# Side-chain preferences of a minibinder against streptococcal beta-galactosidase subunit beta

A phenylalanine on one strand of beta-galactosidase subunit beta from Streptococcus is the landmark of the site considered here. Several side chains of a 93-residue minibinder gather around its ring in the starting model, while others meet the polar and charged surface nearby. All structures are computed, and whether a substitution strengthens, weakens or maintains binding is likewise a prediction, not a measurement.

Target sequence: MLYDVLENIRRYKGIHRHLDVAIDFLLTRDLRSLTDGKHVILEDKVVLFIQHNCLNKEDNALFEYHKRYADLHLLVEGNERVRYGLGYKQEAVSFDEASDIGFVTCERTYDLDLGNDCFCYFFPNEAHQPNGFNDDGDAVTKCLIKVLMED

Starting binder sequence: NFENLTSEEVQKIAKDFLEKAKEEAEKRGFDPDKIKAFRISSRGPLYLFIHKGEPIGYLNIDNPDSISLFKKIKDYKKWKKIFEKLLEELKNQ

Predicted starting complex, target first:
Amino acid sequence: MLYDVLENIRRYKGIHRHLDVAIDFLLTRDLRSLTDGKHVILEDKVVLFIQHNCLNKEDNALFEYHKRYADLHLLVEGNERVRYGLGYKQEAVSFDEASDIGFVTCERTYDLDLGNDCFCYFFPNEAHQPNGFNDDGDAVTKCLIKVLMED
Amino acid sequence: NFENLTSEEVQKIAKDFLEKAKEEAEKRGFDPDKIKAFRISSRGPLYLFIHKGEPIGYLNIDNPDSISLFKKIKDYKKWKKIFEKLLEELKNQ
């Protein structure tokens, strides 16, 4: 997983060509100028979503993971807690290939403070739990980029 | 049908579905205050539904025919009936 200030995102070029496309977009565009909803950057390989989310205040033991796409999370406005999970204890259900999603419980969890100056990146098979309340309002404007890590 | 929904439209549909799920579950003896829905990060507007911290299933708001219930959950048959009823009502609106 990657967790850093957005100012440093250029450091992560060279990991995968589709991630490079996402980084280049973030370096050249003002996210505040994007309309709500889906923005196609590169076919089905790099897709950006501008979302206005209500944050979760309840406890949830389930962490999500993906097999094909990575998640890039950053905020346009607000503050969000994102959790990273390690030590997968139990797969809650069979993986859903159509939705590219599975759910696990984790032995160790780490809270990441996702303000408007930080980003996080979860590779395929990395357990994460986004949209957590972080003591600074319960609504965020979020940028989520799905990055296909195949090919 | 639901493709390209705004965040407001997605939240409204998910909220309405959750409220109706609570009502139907209460009729069947479940505590409606223990039913929650969480937005999950996916290519579509997916919501995970839980009851007393246990997963029930998830719904893609873009495609209501795509609800998936977790097969080994407690009271699977009751939850299946609840969600099937709600999906039929949603399709008929």

Each round alters the current lead, the best binder so far, and is compared with it. Substitutions always refer to the binder.

## Round 1: Q11Y

Binder Gln11, in the first helix, hydrogen-bonds to the backbone of target His52. Q11Y is predicted to be tolerated, but is not carried forward. The tyrosine rests against target Cys54, and binder Ser41 loses a hydrogen bond to target Asp71. The new packing may roughly offset the polar losses.

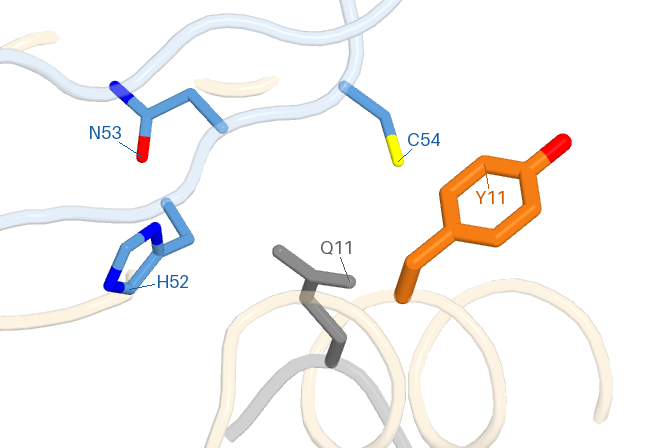
Q11Y near target His52, Asn53 and Cys54, with the old side chain gray, the new one orange and target residues blue. Throughout, dashed lines are the polar contacts of just the one model drawn; the description keeps to bonds found in a majority of the models.

## Round 2: S41R

S41R replaces a loop serine that hydrogen-bonds to target Glu64 and Asp71 and makes backbone bonds to Glu64 and His66. The variant ranks worse. No reliable bound arrangement emerges, so it is only conjecture that a long, positive side chain suits this position poorly.

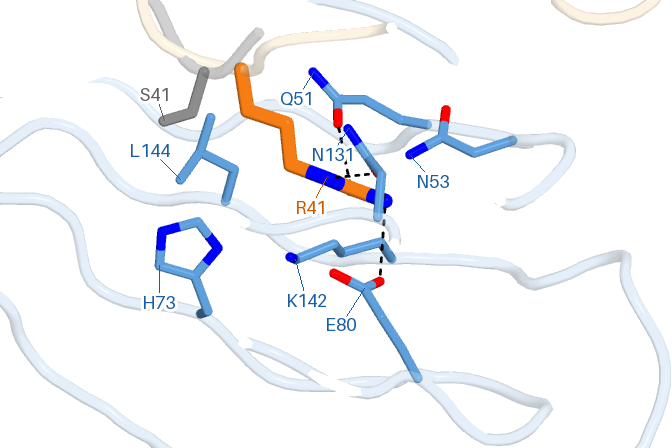
S41R with target residues including Gln51, His73, Asn131 and Lys142.

## Round 3: I40V

Binder Ile40, in the same loop, lies against target Ile101 and Phe103. Shortening it by one carbon through I40V gives a better predicted binder, which becomes the current lead. Valine keeps both contacts and adds target Glu64, while binder Arg39 gains packing with target Gln51. The smaller side chain may let the loop settle more closely.

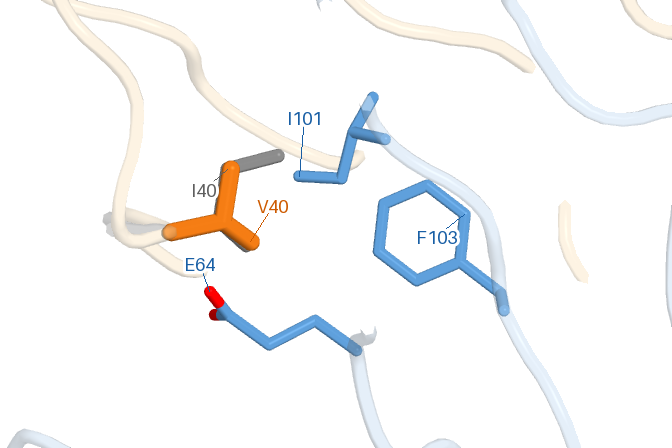
I40V beside target Glu64, Ile101 and Phe103.

## Round 4: S42E

S42E changes a loop serine that only grazes target Phe49, Ser99, Leu144 and Lys146. The substitution is predicted to be damaging. Glutamate hydrogen-bonds to target Gln51, Asn53 and Asn131 and pairs with Lys142, but the binder shifts: its Arg39 loses target Gln51 and Asn53, and its Val40 loses target Ile101. The glutamate seems to compete for partners that already serve the interface.

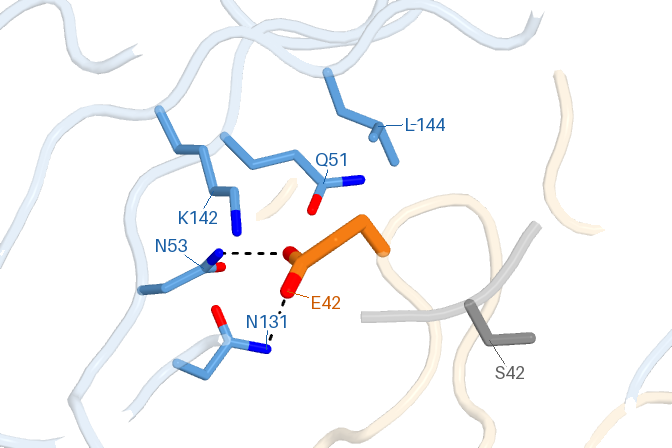
S42E with target Gln51, Asn53, Asn131, Lys142 and Leu144, the old binder overlaid on the new pose.

## Round 5: T6F

Binder Thr6, just before the first helix, brushes target Asp36. With T6F the design ranks about level, and the current lead stands. The ring makes only glancing contact with target Lys38. In a shifted pose, binder Ser7 loses its hydrogen bonds while binder Phe38 gains target Cys54 and Leu55, changes that may cancel.

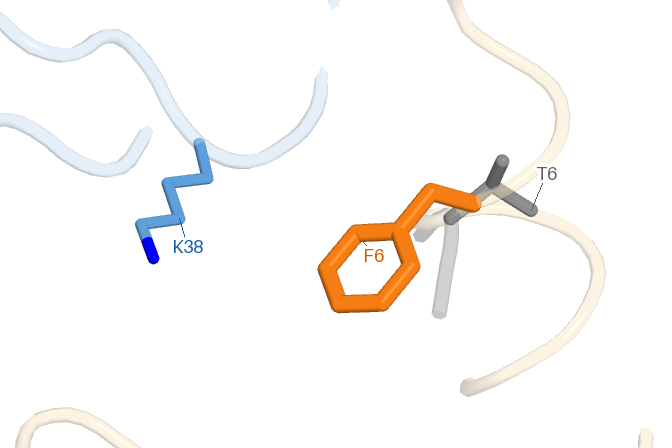
T6F near target Lys38, the old binder overlaid on the new pose.

## Round 6: R39D/F70L

Binder Arg39, on the first strand, touches target Gln51, hydrogen-bonds to Asn53 and makes a backbone bond to Asn131. Binder Phe70, in a loop, covers target Val93 and Phe103. R39D/F70L ranks far worse, and the binder cannot be placed with confidence. Charge reversal, loss of the ring or both could be responsible.

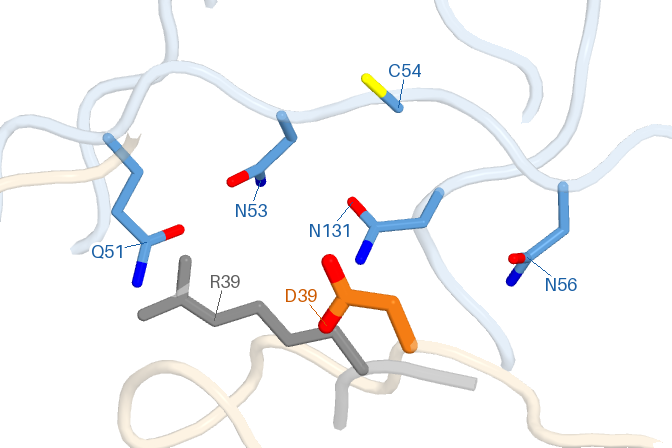
R39D with target Gln51, Asn53, Cys54, Asn56 and Asn131.

## Round 7: S41E

In the current lead, binder Ser41 makes backbone hydrogen bonds with target Glu64, His66 and Lys146, bonds again to Glu64 and touches Leu144. S41E is predicted to be tolerated, without being adopted. Glutamate retains the backbone bonds to target Glu64 and His66 and reaches Gln51 and Asn131. These new hydrogen bonds plausibly compensate for those given up.

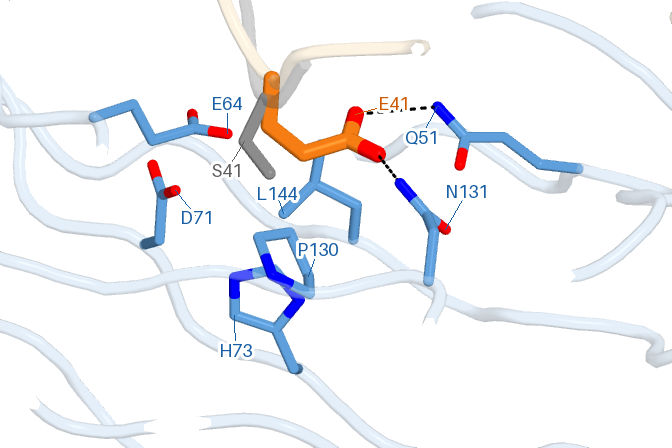
S41E among target residues including Gln51, Glu64, Asn131 and Leu144.

## Round 8: F38A

F38A removes a first-strand ring that lies across target loop residues Asn56, Glu58 and Asn60. The result is a poorer predicted binder. Alanine scarcely reaches the two asparagines, and a new salt bridge from binder Glu3 to target Lys38 does not rescue the design. Although polar, this loop appears to favor a broad packing surface.

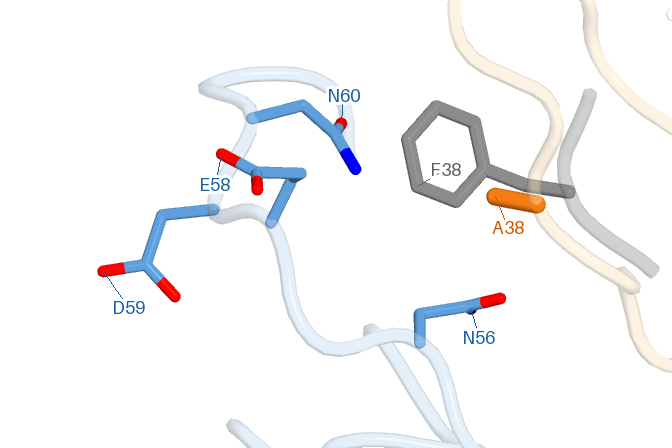
F38A facing target Asn56, Glu58, Asp59 and Asn60.

## Round 9: Q11L

Q11L exchanges the glutamine bonded to the backbone of target His52 for an aliphatic residue. The ranking hardly moves, and the current lead is retained. Like tyrosine, leucine contacts target Cys54, suggesting that nonpolar packing can stand in for this hydrogen bond.

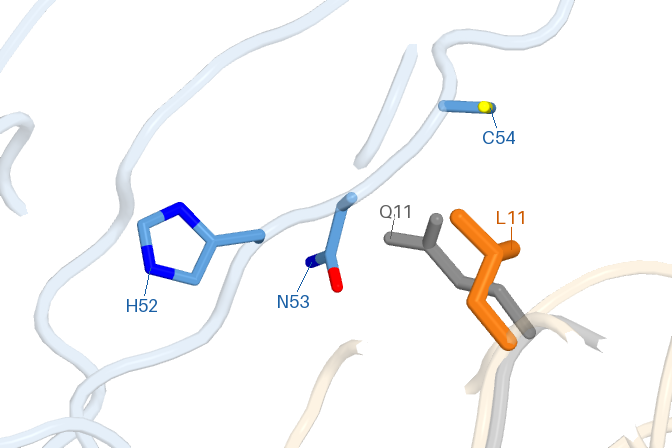
Q11L beside target His52, Asn53 and Cys54.

## Round 10: S41K

S41K puts lysine in place of the serine that meets target Glu64, His66, Leu144 and Lys146. This design ranks worse. Lysine reaches target Gln51 and Asn131, as glutamate does, but brings its positive charge close to target Lys142. The pose also shifts, and binder Ser7 loses its bonds to target Asp36. Since arginine also fares poorly and glutamate does not, charge is a likely cause, perhaps compounded by length.

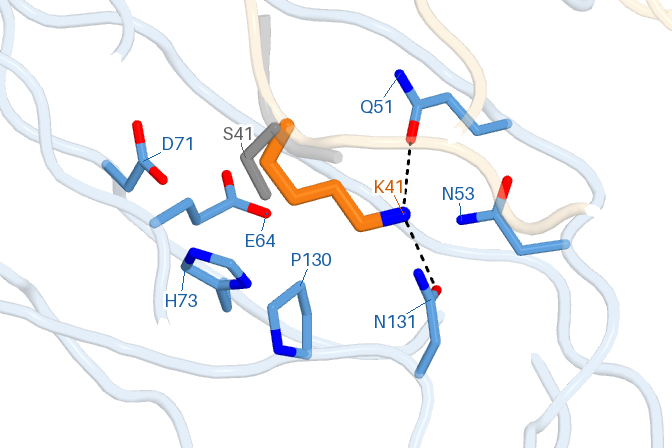
S41K with target residues including Gln51, Glu64, His73, Pro130 and Asn131.

## Round 11: E8K/L48H

Binder Glu8, in the first helix, has no consistent target partner, whereas binder Leu48, on the second strand, sits against target Leu62 and Phe103. Together, E8K/L48H is predicted to be damaging. The lysine meets target His52, the histidine only skims the hydrophobic patch, and binder Ser7 loses its bonds to target Asp36. Either poorer nonpolar packing or disturbance at the helix could explain the result.

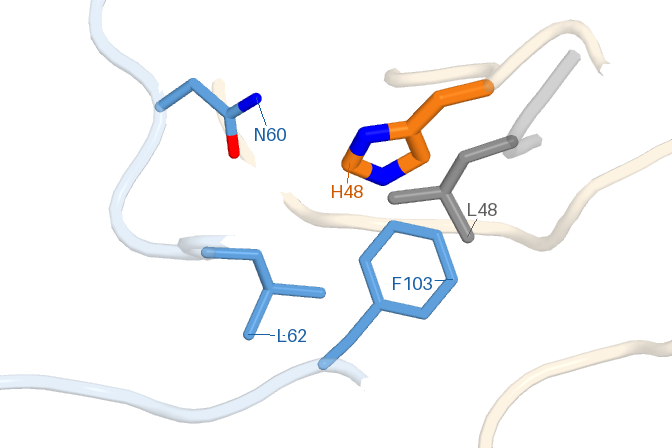
L48H opposite target Asn60, Leu62 and Phe103.

## Round 12: I50L

I50L alters the branching of a second-strand residue in marginal contact with target Asn60 and Leu62. It yields a comparable predicted binder and is not kept. The new leucine packs against target Leu62 while binder Leu48 loses that contact, so the interaction seems merely to pass between neighbors.

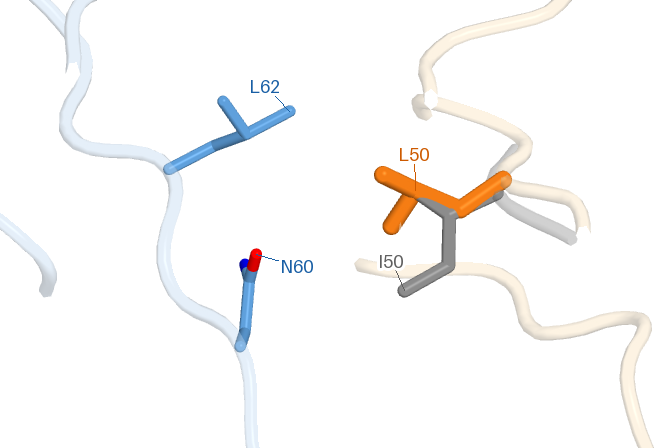
I50L near target Asn60 and Leu62.

## Round 13: R43F

Binder Arg43, a loop residue, lies against target Tyr69 and Lys146, hydrogen-bonds to the tyrosine and sits close to target Arg68. R43F is predicted to be advantageous and joins I40V in the current lead. Phenylalanine gives up the hydrogen bond but keeps both packing partners and adds target Phe49. Relief of charge repulsion and added aromatic contact probably both contribute.

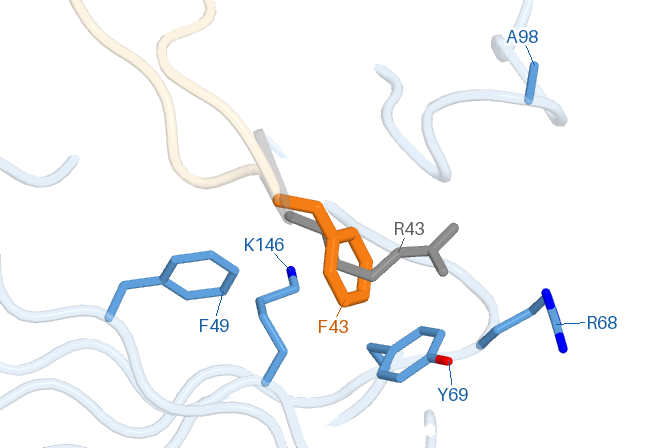
R43F with target Phe49, Arg68, Tyr69, Ala98 and Lys146.

## Round 14: I67S/S68K

I67S/S68K changes two loop residues, neither in sustained contact with the target. The pair ranks better, and both substitutions are carried forward. Binder Lys68 forms a salt bridge with target Asp96, while binder Ser67 still has no regular partner. Elsewhere, binder Ile50 gains target Leu62. The charge pair is a plausible explanation, but neither substitution is tested alone.

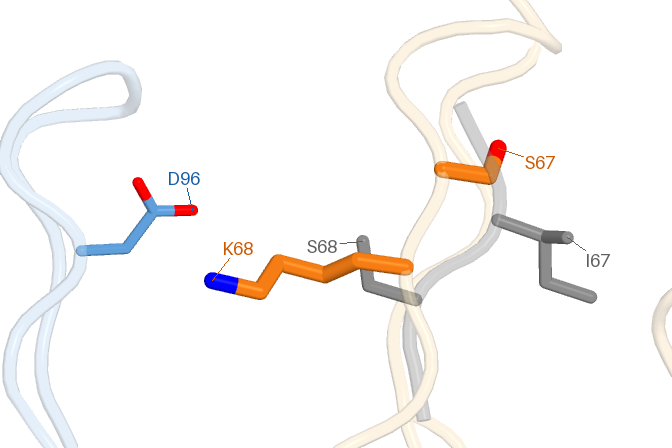
I67S/S68K with target Asp96.

## Round 15: F38N

F38N puts a small amide in place of the ring spanning target Asn56, Glu58 and Asn60. A poorer predicted binder results. Asparagine touches target Asn56 and hydrogen-bonds to the Glu58 backbone, but the pose shifts and binder Lys36 loses its salt bridge to that glutamate. Binder Val40 and Leu48 also lose target Ile101 and Phe103, respectively. One hydrogen bond apparently cannot replace the ring's packing.

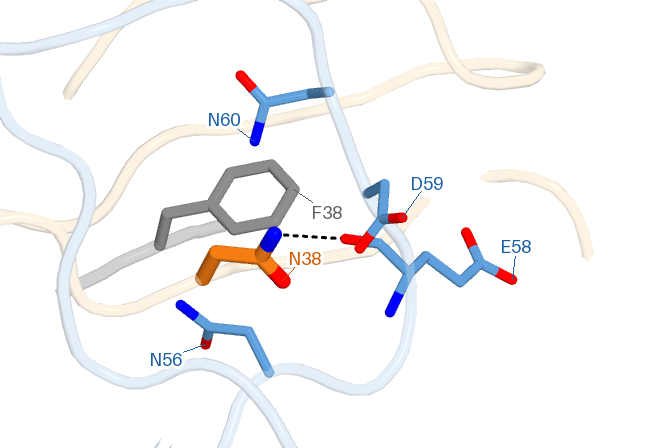
F38N alongside target Asn56, Glu58, Asp59 and Asn60.

## Round 16: S41E

S41E returns on the updated lead, where the serine still contacts target Glu64, His66, Leu144 and Lys146. The two designs rank about equally, so serine stays. Glutamate preserves the backbone bonds, again reaches target Gln51 and Asn131, and now forms a salt bridge with Lys142. The cost of burying a carboxylate near target Glu64 may absorb these gains.

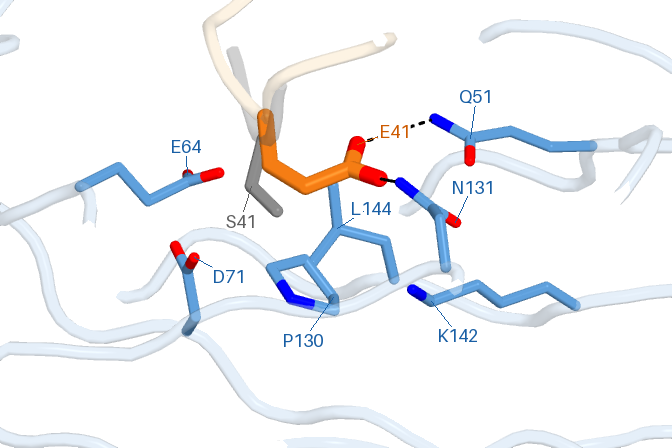
S41E with target residues including Gln51, Glu64, Asn131 and Lys142.

## Round 17: F38Q

F38Q introduces a longer amide where phenylalanine covers target Asn56, Glu58 and Asn60. It is predicted to be damaging. Glutamine hydrogen-bonds to target Asn60 but does not reproduce the packing. As with alanine and asparagine, the missing broad face is the likely reason.

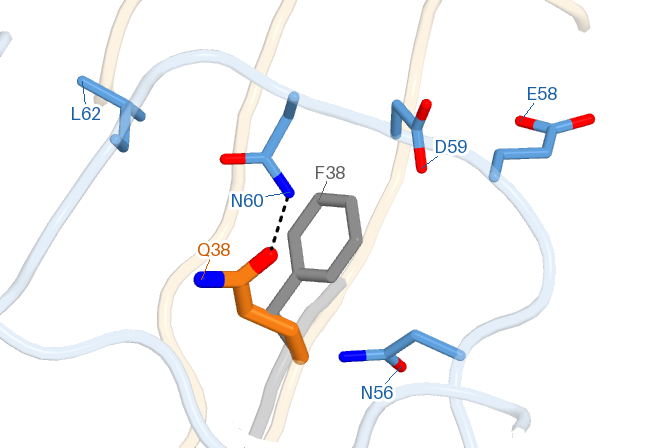
F38Q near target Asn56, Glu58, Asp59, Asn60 and Leu62.

## Round 18: S7M/F70R

Binder Ser7, in the first helix, hydrogen-bonds to target Asp36 and the His52 backbone, and binder Phe70 now rests on target Val93. With S7M/F70R the design is a far poorer predicted binder. Methionine touches target Asp36, Gln51 and His52 without hydrogen bonding, while arginine keeps target Val93 and bonds to the Ala92 backbone. Lost polar anchoring and a charge on a nonpolar surface may both matter, but their effects cannot be separated.

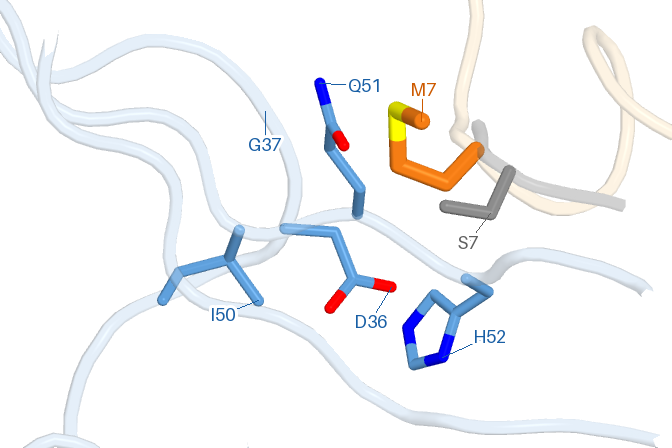
S7M with target Asp36, Gly37, Ile50, Gln51 and His52.

## The best design and what the target favors

The best design carries I40V/R43F/I67S/S68K. It ranks far better than the start, and its interface is predicted with confidence.

Final binder sequence: NFENLTSEEVQKIAKDFLEKAKEEAEKRGFDPDKIKAFRVSSFGPLYLFIHKGEPIGYLNIDNPDSSKLFKKIKDYKKWKKIFEKLLEELKNQ

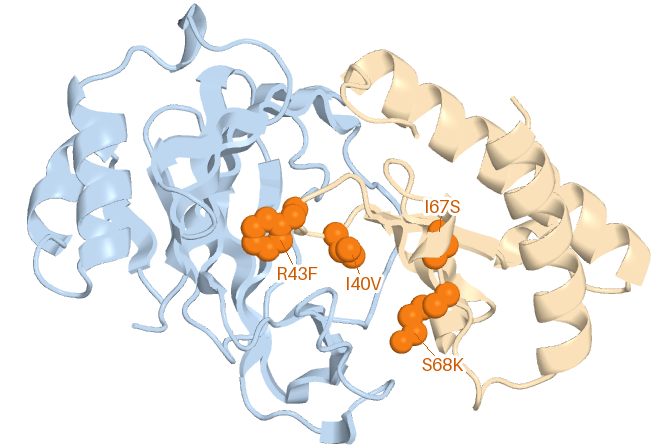
The whole final complex, with the target pale blue, the binder pale orange and side chains that differ from the start as orange spheres.

The predictions favor an interface centered on binder residues 38 to 43. Phenylalanine is preferred at 38 over alanine or an amide, valine at 40 over isoleucine, and an aromatic ring at 43 over a positive charge near target Arg68. Binder position 41 supplies backbone hydrogen bonds and accepts serine or glutamate, whereas lysine and arginine are disfavored. Serine at 42 is preferred to glutamate, probably because it leaves binder Arg39 its polar partners.

Around this segment, the favored design has aliphatic residues at binder positions 48 and 50 against target Phe103 and Leu62, and lysines at 36 and 68 against target Glu58 and Asp96. Binder Ser7, Arg39, Leu48 and Phe70 are prudent to retain, although the evidence for them, as for Lys68, comes only from paired substitutions. Binder positions 6, 11 and 50 tolerate the replacements tried. Overall, the predictions discourage trading broad packing for an isolated hydrogen bond, placing like charges together, and adding contacts that displace established ones.